Reshaping a helical minibinder against a sunflower tubby-like protein

The starting design is a 64-residue minibinder made of two helices and a connecting loop. Its target is a putative tubby C-terminal-like domain-containing protein from Helianthus annuus, possibly just one domain of it. Every structure and binding effect described here, however plausible, is computed rather than measured.

Target sequence: MMAQPSGAPVFPPFSVIGPQFVTPEPLEIIVKKYPGRNLMITDTNHTIMFRVKECKTNRLQLALLDANEKPIVMLQKAFSLHNRWNVFKGESVSDSDMIFTAKTETMKFKANVIMMLANKMRSKDVCDLRIKGSWSMGNITIYKGDSSTVVAQMHKPQDTKYAANKFTATIQPNMDYACVVALFAIVEYEENPTLIGAAAKIKSYENTIDTVGNFITKK

Starting design: MISESLKKEYKELQKEYKRLKKLLKKMRKLQKNGGGFNDDDIEFVEEQKKETKNDLKELKKFLQ

Folding the sequences together gives this model.
């Protein structure tokens, strides 16, 4: 019985959200953007894998749902001085469920995100993943640690007129592909405040209507 | 069934579409009465409504 891995430099399984999201095969996914921060993720056979949605009661929260609409990850943006996301397994935002954090340094056209696992109980300041690029350029790339090793890469289809809301991504073997989706959602939130603010803007218009309606409410 | 998630998304989008239609009607009425909203506000909501309608059409194909 061969007990130990022989190819030590091989990218080992990187389970973040769950081992069911780690596969020895490369994976291609399709990501579609919808209004209101609704992302729909399918495989190349168009089978639903995930959905990302904004939480209606807290616009600083996103939920990653599995194919059965069950929340499997909660993502919460902190409005601290450090532009931080806290990411939780399951349906809660309890500290005991935290699985990773991400620090965002988003300049006008370029994300630079540092992801750090929470569940390792390790020395601080370890960059587990680095994310660079943008949705607008269609070139988001995820690197292992502070290395040049690519573990996931987004592609924008070159088809012309109808591709505005559709993207693909390739995910290397052994990379947790649910984690990749969560990181894409963080970058999308940070890059497109106007898109992200659409729900808030709609609600603002509704509030204006309700205020005027109260003044003209009949007897 | 695989389609349960799609049905739920479809119902949510239907609610959003109806909500945007109702909002737009009220916004246009208030605009005509001399207040509240400019043409850019109206156009923004119209674009959201159109996008929602297209998403409904696209998603319905997966419900068959």
């Amino acid at each position: 019985m061969m007990a130990q891995p022989s190819g030590a430099p091989v990218f080992p399984p990187f389970s973040v959200i769950g081992p069911q999201f780690v596969t020895p095969e490369p994976l291609e996914i399709i990501v579609k953007k919808y209004p209101g921060r609704n992302l729909m993720i399918t495989d190349t056979n168009h089978t639903i894998m995930f959905r990302v949605k904004e939480c209606k009661t807290n616009r600083l929260q996103l939920a990653l749902l599995d194919a059965n609409e069950k929340p499997i990850v909660m993502l919460q943006k902190a409005f601290s001085l450090h532009n931080r996301w806290n990411v939780f397994k399951g349906e809660s935002v309890s500290d005991s469920d935290m699985i990773f954090t991400a620090k965002t340094e988003t300049m006008k056209f370029k994300a630079n995100v540092i992801m750090m696992l929470a569940n390792k109980m390790r020395s601080k300041d370890v960059c587990d993943l680095r994310i660079k690029g943008s949705w607008s350029m269609g070139n988001i790339t995820i690197y292992k640690g502070d290395s040049s090793t690519v573990v996931a890469q987004m592609h924008k289809p070159q088809d012309t007129k109808y591709a505005a809301n559709k993207f693909t991504a390739t995910i290397q073997p052994n990379m947790d592909y649910a984690c990749v989706v969560a990181l894409f959602a963080i970058v999308e939130y940070e890059e497109n405040p106007t898109l992200i603010g659409a729900a808030a803007k709609i609600k603002s218009y509704e509030n204006t209507i309700d205020t005027v309606g109260n003044f003209i409410t009949k007897k | 069934m695989i389609s349960e998630s799609l049905k739920k998304e479809y119902k949510e989008l239907q609610k959003e579409y109806k909500r945007l239609k109702k909002l737009l009607k009220k916004m246009r009425k208030l605009q005509k009465n001399g207040g509240g909203f400019n043409d850019d506000d109206i156009e923004f909501v119209e674009e959201q409504k159109k996008e929602t309608k297209n998403d409904l059409k696209e998603l319905k194909k997966f419900l068959q």

Near its loop, the binder lays Leu20, Leu23, Met27, Phe37 and Phe44 against a largely hydrophobic helical surface of the target, around Ile202, Tyr205 and Ile209. Farther along, it meets the target's strands and loops, where binder Glu9 and Glu12 form salt bridges with target Arg51. Each design below mutates the working design, the best so far, and is compared with it.

1. L20I/K26E/E51G/F62S changes both helices. Binder Leu20 rests on target Ile202 and binder Lys26 on target Ile209, while Glu51 and Phe62 have no steady partner. The design is a poorer predicted binder, and its position on the target is uncertain. Glycine and the β-branched isoleucine may weaken the helices, though no single mutation can be blamed.

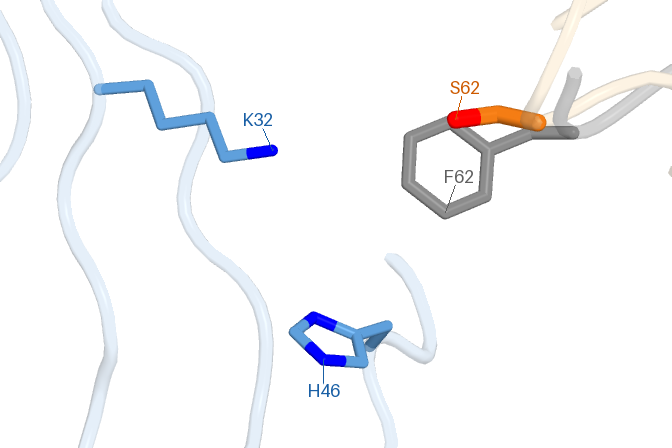
F62S near target Lys32 and His46, overlaid on the earlier pose, with the old side chain gray, the new one orange and target residues blue. These views use one predicted model apiece and draw its polar contacts as dashes; the text goes by what most predictions agree on, which may be fewer bonds.

2. In S5R/F37H/D55I/E58M, the outgoing Ser5 hydrogen-bonds to target Glu69, loop residue Phe37 covers target Tyr205, Thr208 and Ile209, and Asp55 touches target Pro35. Glu58 makes no lasting contact. This design scores far below the working design and cannot be placed reliably. One possible cost is putting a polar histidine on a mostly hydrophobic patch.

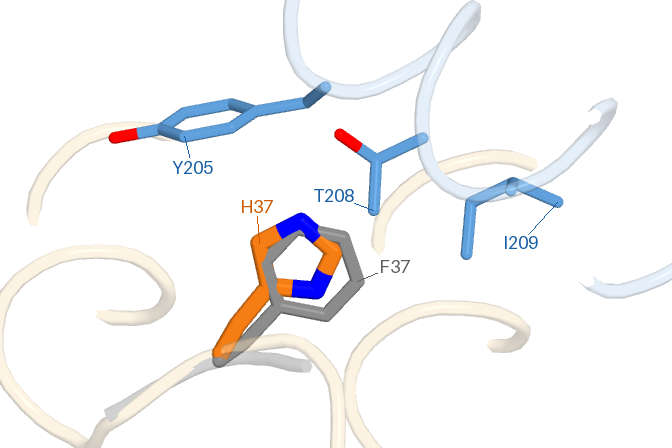
F37H overlaid on the earlier pose, beside target Tyr205, Thr208 and Ile209.

3. L13F/D55A replaces a first-helix leucine with no steady target contact and the second-helix aspartate beside target Pro35. The calculation strongly favors the pair, and it becomes the working design. Phe13 now meets target Pro35, and Ala55 meets target Tyr34. Binder Glu58 also reaches target Tyr34 and forms a salt bridge with target Lys32, and binder Glu9 gains one with target Lys53, although Leu6 leaves target Met40. Removing a charge beside nonpolar rings may let the helices settle closer, but the two mutations share the credit.

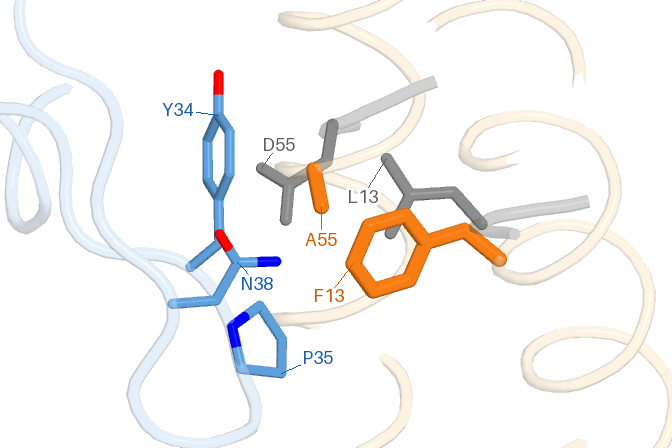
D55A and L13F with target Tyr34, Pro35 and Asn38.

4. Next comes L6R/E9R, early in the first helix. Leu6 leans on target Ile48, while Glu9 hydrogen-bonds to target Asn38 and pairs with target Arg51 and Lys53. The result is expected to be a much weaker binder, with no dependable pose. Reversing the charge at position 9 probably turns attraction into repulsion.

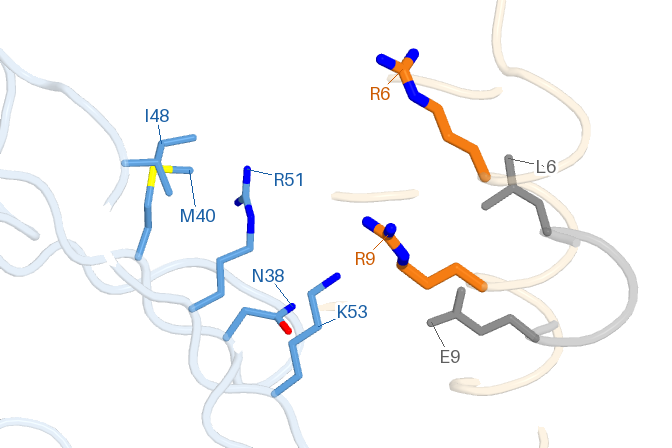
E9R and L6R with target Asn38, Met40, Ile48, Arg51 and Lys53.

5. F37Y/F44I alters the loop phenylalanine over target Tyr205, Thr208 and Ile209, and the second-helix phenylalanine against target Ala198, Lys201 and Ile202. It is strongly disfavored by the calculation, which finds no convincing placement. The added hydroxyl may fit poorly at 37, or a β-branched side chain may not suit the helix at 44.

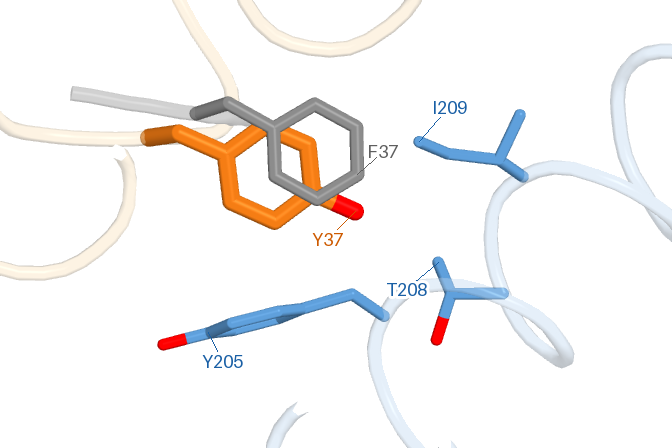
F37Y with target Tyr205, Thr208 and Ile209.

6. R19N/M27W/E51R/L59V acts on Arg19, which pairs with target Glu206, and Met27, which lies against target Tyr205. In the second helix, Glu51 grazes target Pro35 and Leu59 touches target Tyr34. The design is a far poorer predicted binder, and its pose is unresolved. Asparagine cannot keep the salt bridge, and tryptophan may be too bulky for the methionine's place.

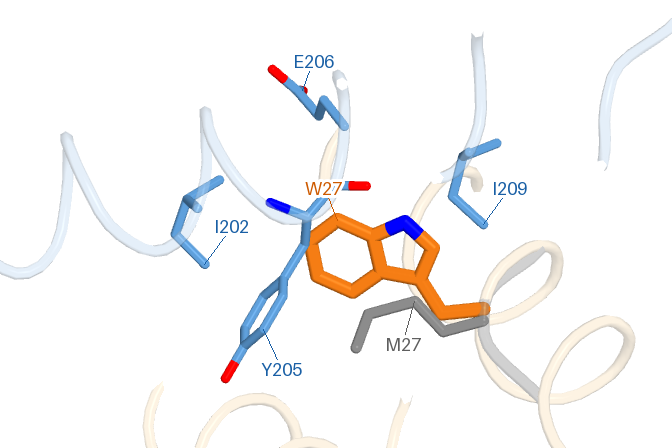
M27W overlaid on the earlier pose, near target Ile202, Tyr205, Glu206 and Ile209.

7. K26L/M27Y swaps first-helix neighbors that contact target Ile209 and Tyr205, respectively. The pair scores well below the working design, without a trustworthy pose. A rigid ring at 27 may again fit less well than flexible methionine, though losing the lysine could also matter.

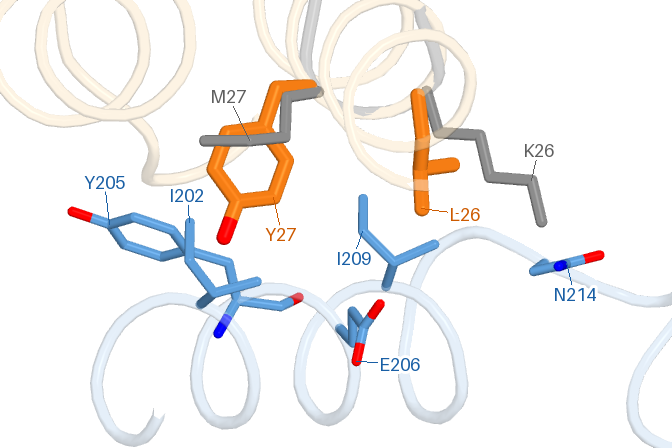
M27Y and K26L overlaid on the earlier pose, near target Ile202, Tyr205, Glu206, Ile209 and Asn214.

8. With L20V/E58R, the residues replaced are the leucine on target Ile202 and the glutamate that pairs with target Lys32 and lies along target Tyr34. A much weaker binder is expected, and the model cannot settle on a placement. Arginine would bring positive charge up to the target's lysine, while valine shortens the reach at 20.

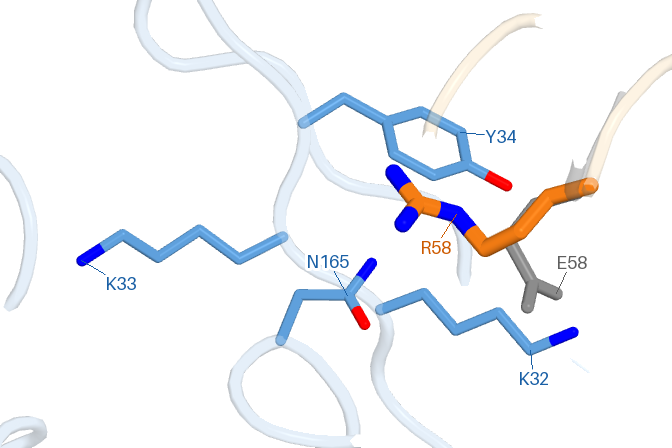
E58R overlaid on the earlier pose, near target Lys32, Lys33, Tyr34 and Asn165.

9. E58D/F62H changes that same glutamate and Phe62, which by now lies against target Met40, Thr42 and Ile48. This design scores above the working design and takes its place. Asp58 keeps the salt bridge to target Lys32 and adds a hydrogen bond to target Tyr34. His62 hydrogen-bonds to target Lys32 and touches target Met40, His46 and Ile48, while binder Phe13 gains contact with target Tyr34. The shorter acid and polar ring seem to suit this mixed surface, though their contributions cannot be separated.

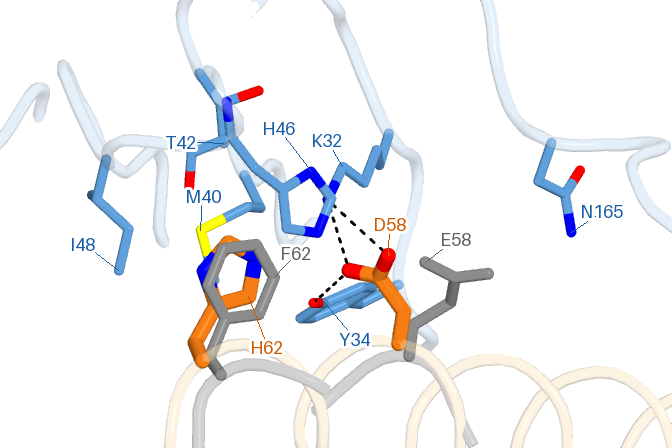
F62H and E58D with target Lys32, Tyr34, Met40, Thr42, His46, Ile48 and Asn165.

10. L23I/M27L/E51L/D58F spans both contact regions. Leu23 touches target Ile202, Tyr205 and Glu206, and Met27 touches target Tyr205 and Ile209. Glu51 skims target Pro35 and Asn165, and Asp58 bonds to target Lys32 and Tyr34. The calculation heavily disfavors the combination. Leu27 keeps the methionine's partners, and Leu51 spreads over target Lys33, Tyr34, Pro35 and Asn165, but Ile23 retains only target Glu206. Phe58 finds nonpolar contacts while giving up the aspartate's polar bonds, and binder Glu9 loses target Asn38 and Lys53. These losses probably outweigh the new packing.

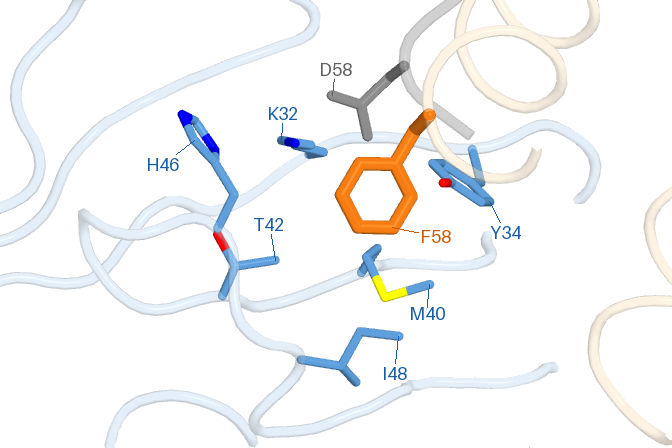
D58F with target Lys32, Tyr34, Met40, Thr42, His46 and Ile48.

11. F13L/L20K/F37M/F44E replaces Phe13 on target Tyr34 and Pro35, along with Leu20, Phe37 and Phe44 on the target's helical surface. The design scores about level with the working design, which is kept. Leu13 still reaches target Pro35, Lys20 target Ile202, and Met37 target Tyr205 and Thr208, while Glu44 touches only target Lys201. Binder Val45 and Gln48 move onto target Ile202, and binder Glu51 pairs with target Lys33, perhaps compensating. Evidently these phenylalanines are not indispensable.

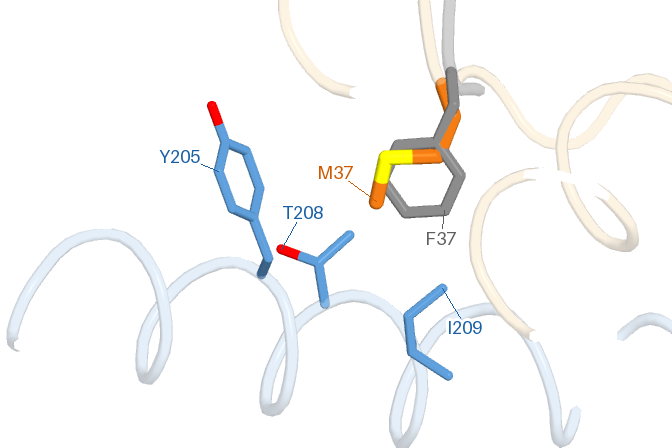
F37M with target Tyr205, Thr208 and Ile209.

12. E9K/D58A targets two acids: Glu9, bonded to target Asn38, Arg51 and Lys53 but also near the like-charged target Glu69, and Asp58, bonded to target Lys32 and Tyr34. The design is expected to be a far weaker binder and has no reliable pose. Losing both sets of salt bridges likely costs more than any relief of repulsion.

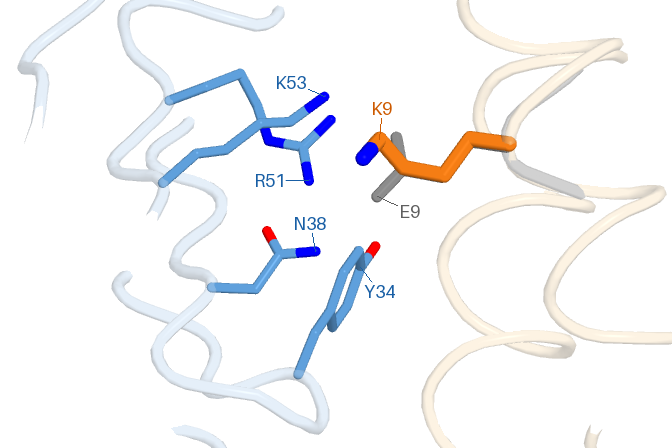
E9K overlaid on the earlier pose, near target Tyr34, Asn38, Arg51 and Lys53.

13. D41V/D58K replaces Asp41, which hydrogen-bonds to target Tyr205, and the aspartate paired with target Lys32. It scores far below the working design. The binder shifts: Val41 touches target Met107, Lys108 and Tyr205, Lys58 has no stable partner, and the first helix loses contacts with target Asn38, Ile48 and Glu69. Both aspartates may help hold the original alignment.

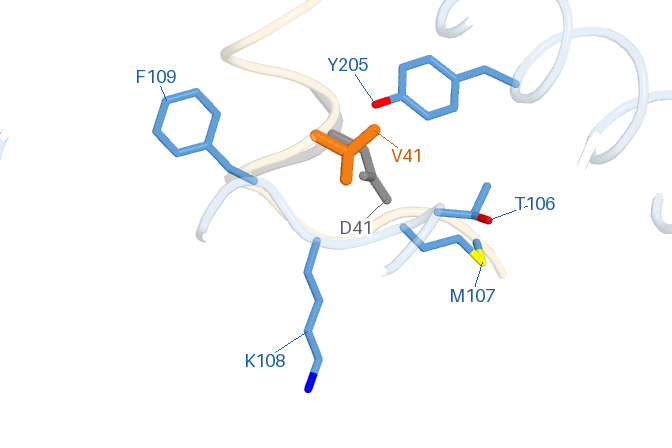
D41V with target Thr106, Met107, Lys108, Phe109 and Tyr205, the old binder overlaid on the new pose.

14. In I2S/F13N, Ile2 starts out against the target loop of Ala67, Asn68 and Glu69, and Phe13 against target Tyr34 and Pro35. The calculation shows no real preference, so the working design stays. Ser2 lets go of the target and Asn13 only brushes target Pro35, which binder Ala55 now touches. Neither large side chain appears essential, hinting that D55A mattered more than L13F in design 3.

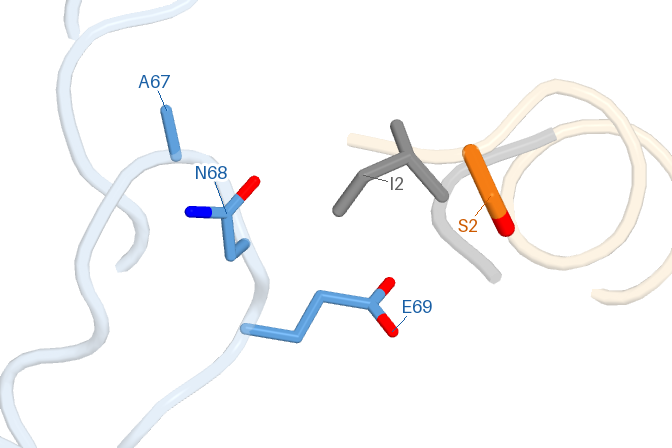
I2S with target Ala67, Asn68 and Glu69.

15. I2S/F13L/D41E/H62L revisits Ile2 and Phe13, and adds Asp41, hydrogen-bonded to target Tyr205, and His62, hydrogen-bonded to target Lys32. This is a much poorer predicted binder. Ser2 and Leu13 make little or no contact. Glu41 still touches target Tyr205, and Leu62 target Met40 and Ile48, but both hydrogen bonds are gone. Since I2S and F13L each appeared in neutral designs, suspicion falls on positions 41 and 62.

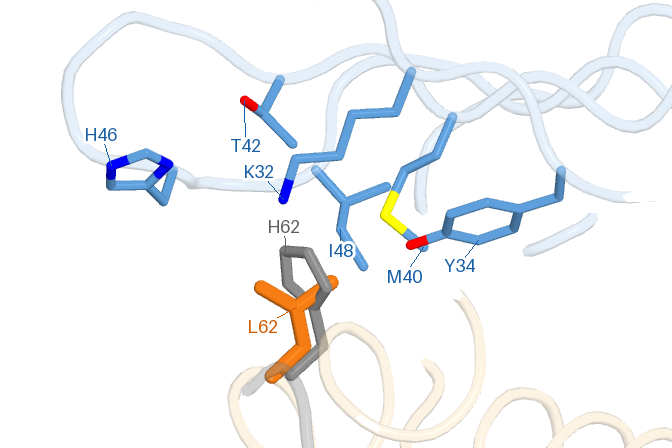
H62L with target Lys32, Tyr34, Met40, Thr42, His46 and Ile48.

16. I2E/E51D changes the isoleucine on the target's Ala67 to Glu69 loop and the glutamate that skims target Pro35 and Asn165. Predicted binding is essentially unchanged, and neither mutation is kept. Glu2 has no steady contact, while Asp51 hydrogen-bonds to target Asn165. The loss and gain may cancel, or both may be minor.

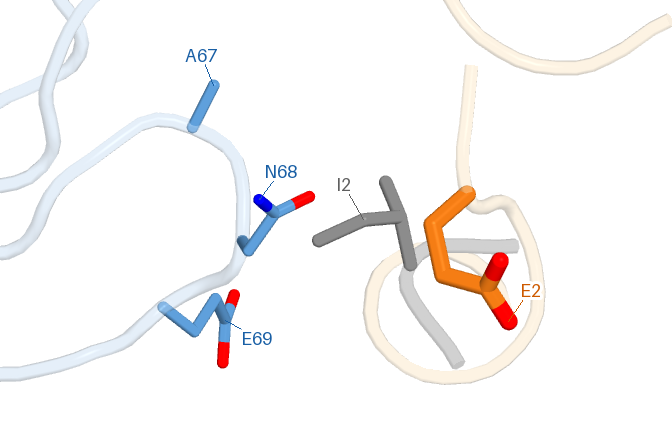
I2E with target Ala67, Asn68 and Glu69.

17. F44E/A55S replaces the ring against target Ala198, Lys201 and Ile202 and the alanine against target Tyr34. The pair is disfavored by the calculation. Glu44 keeps only target Lys201, Ser55 stays on target Tyr34, and binder Leu6 loses target Ile48. F44E was tolerated in design 11, so either it needs the compensation seen there or serine's hydroxyl is unwelcome at 55.

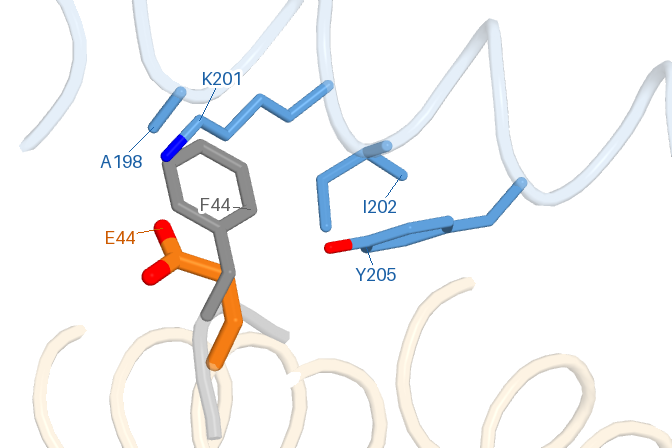
F44E with target Ala198, Lys201, Ile202 and Tyr205.

18. G34L/Q48E/E51L/N54D changes lightly engaged positions. Gly34 and Asn54 have no steady partners, Gln48 grazes target Ala198 and Ile202, and Glu51 grazes target Pro35 and Asn165. The design is expected to be a stronger binder and becomes the working design. Leu51 nestles against target Lys33, Tyr34, Pro35 and Asn165, and Glu48 rests on target Ala198. Leu34 just reaches target Val212 and Ile216, Asp54 stays free, and binder His62 loses target Lys32 and Met40. The packing of Leu51 is a plausible contributor. It also appeared in design 10, where the accompanying mutations may have masked a benefit.

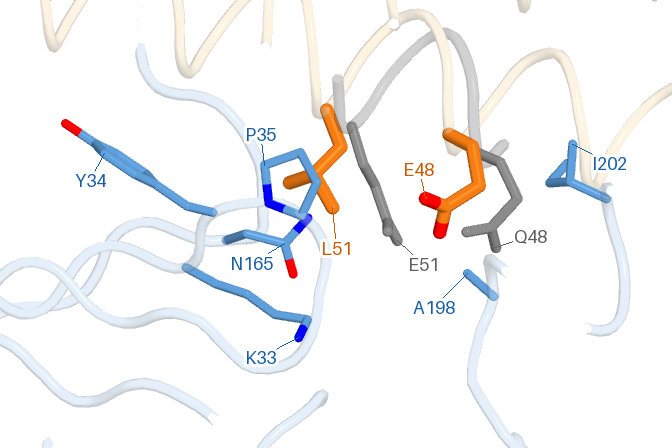
E51L and Q48E with target Lys33, Tyr34, Pro35, Asn165, Ala198 and Ile202.

Design 18 is the best overall, carrying L13F/G34L/Q48E/E51L/N54D/D55A/E58D/F62H. It scores far above the starting design, and its interface is modelled with confidence.

Final design: MISESLKKEYKEFQKEYKRLKKLLKKMRKLQKNLGGFNDDDIEFVEEEKKLTKDALKDLKKHLQ

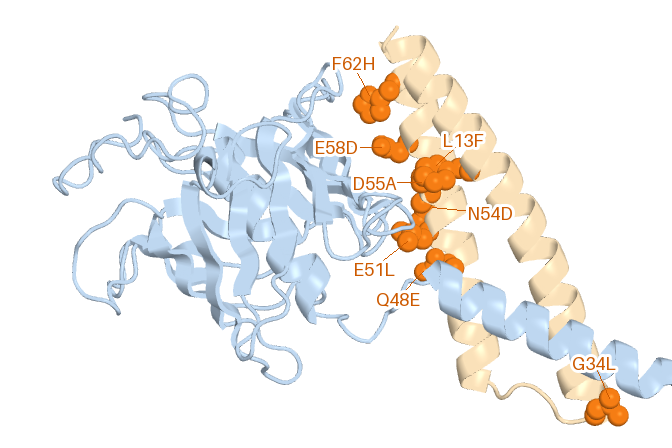
The final complex, with the target pale blue, the binder pale orange and side chains that differ from the start as orange spheres.

The predictions favor a binder that joins hydrophobic packing to well-placed acids, although every inference comes from mutations made in combination. On the target's strands, they favor an acid at binder position 9 facing target Arg51 and Lys53, and one at 58, preferably aspartate, facing target Lys32 and Tyr34. Every design with a positive or nonpolar replacement at either position fares much worse. Around target Tyr34 and Pro35, they favor a small alanine at binder position 55 and probably leucine at 51. Histidine suits 62, which ends up touching target Ile48 and hydrogen-bonding to the backbone of target His46.

On the target's helical surface, the favored binder keeps Leu23, Met27 and a nonpolar residue at 37 around target Tyr205, with Asp41 hydrogen-bonding to that tyrosine and Arg19 pairing with target Glu206. Phenylalanine is the safer choice at 44, while positions 2 and 13 are more forgiving. The predictions argue against large rings at 27, polar rings at 37, β-branched residues at 20, 23 and 44, and above all against trading away the acids that face the target's basic side chains.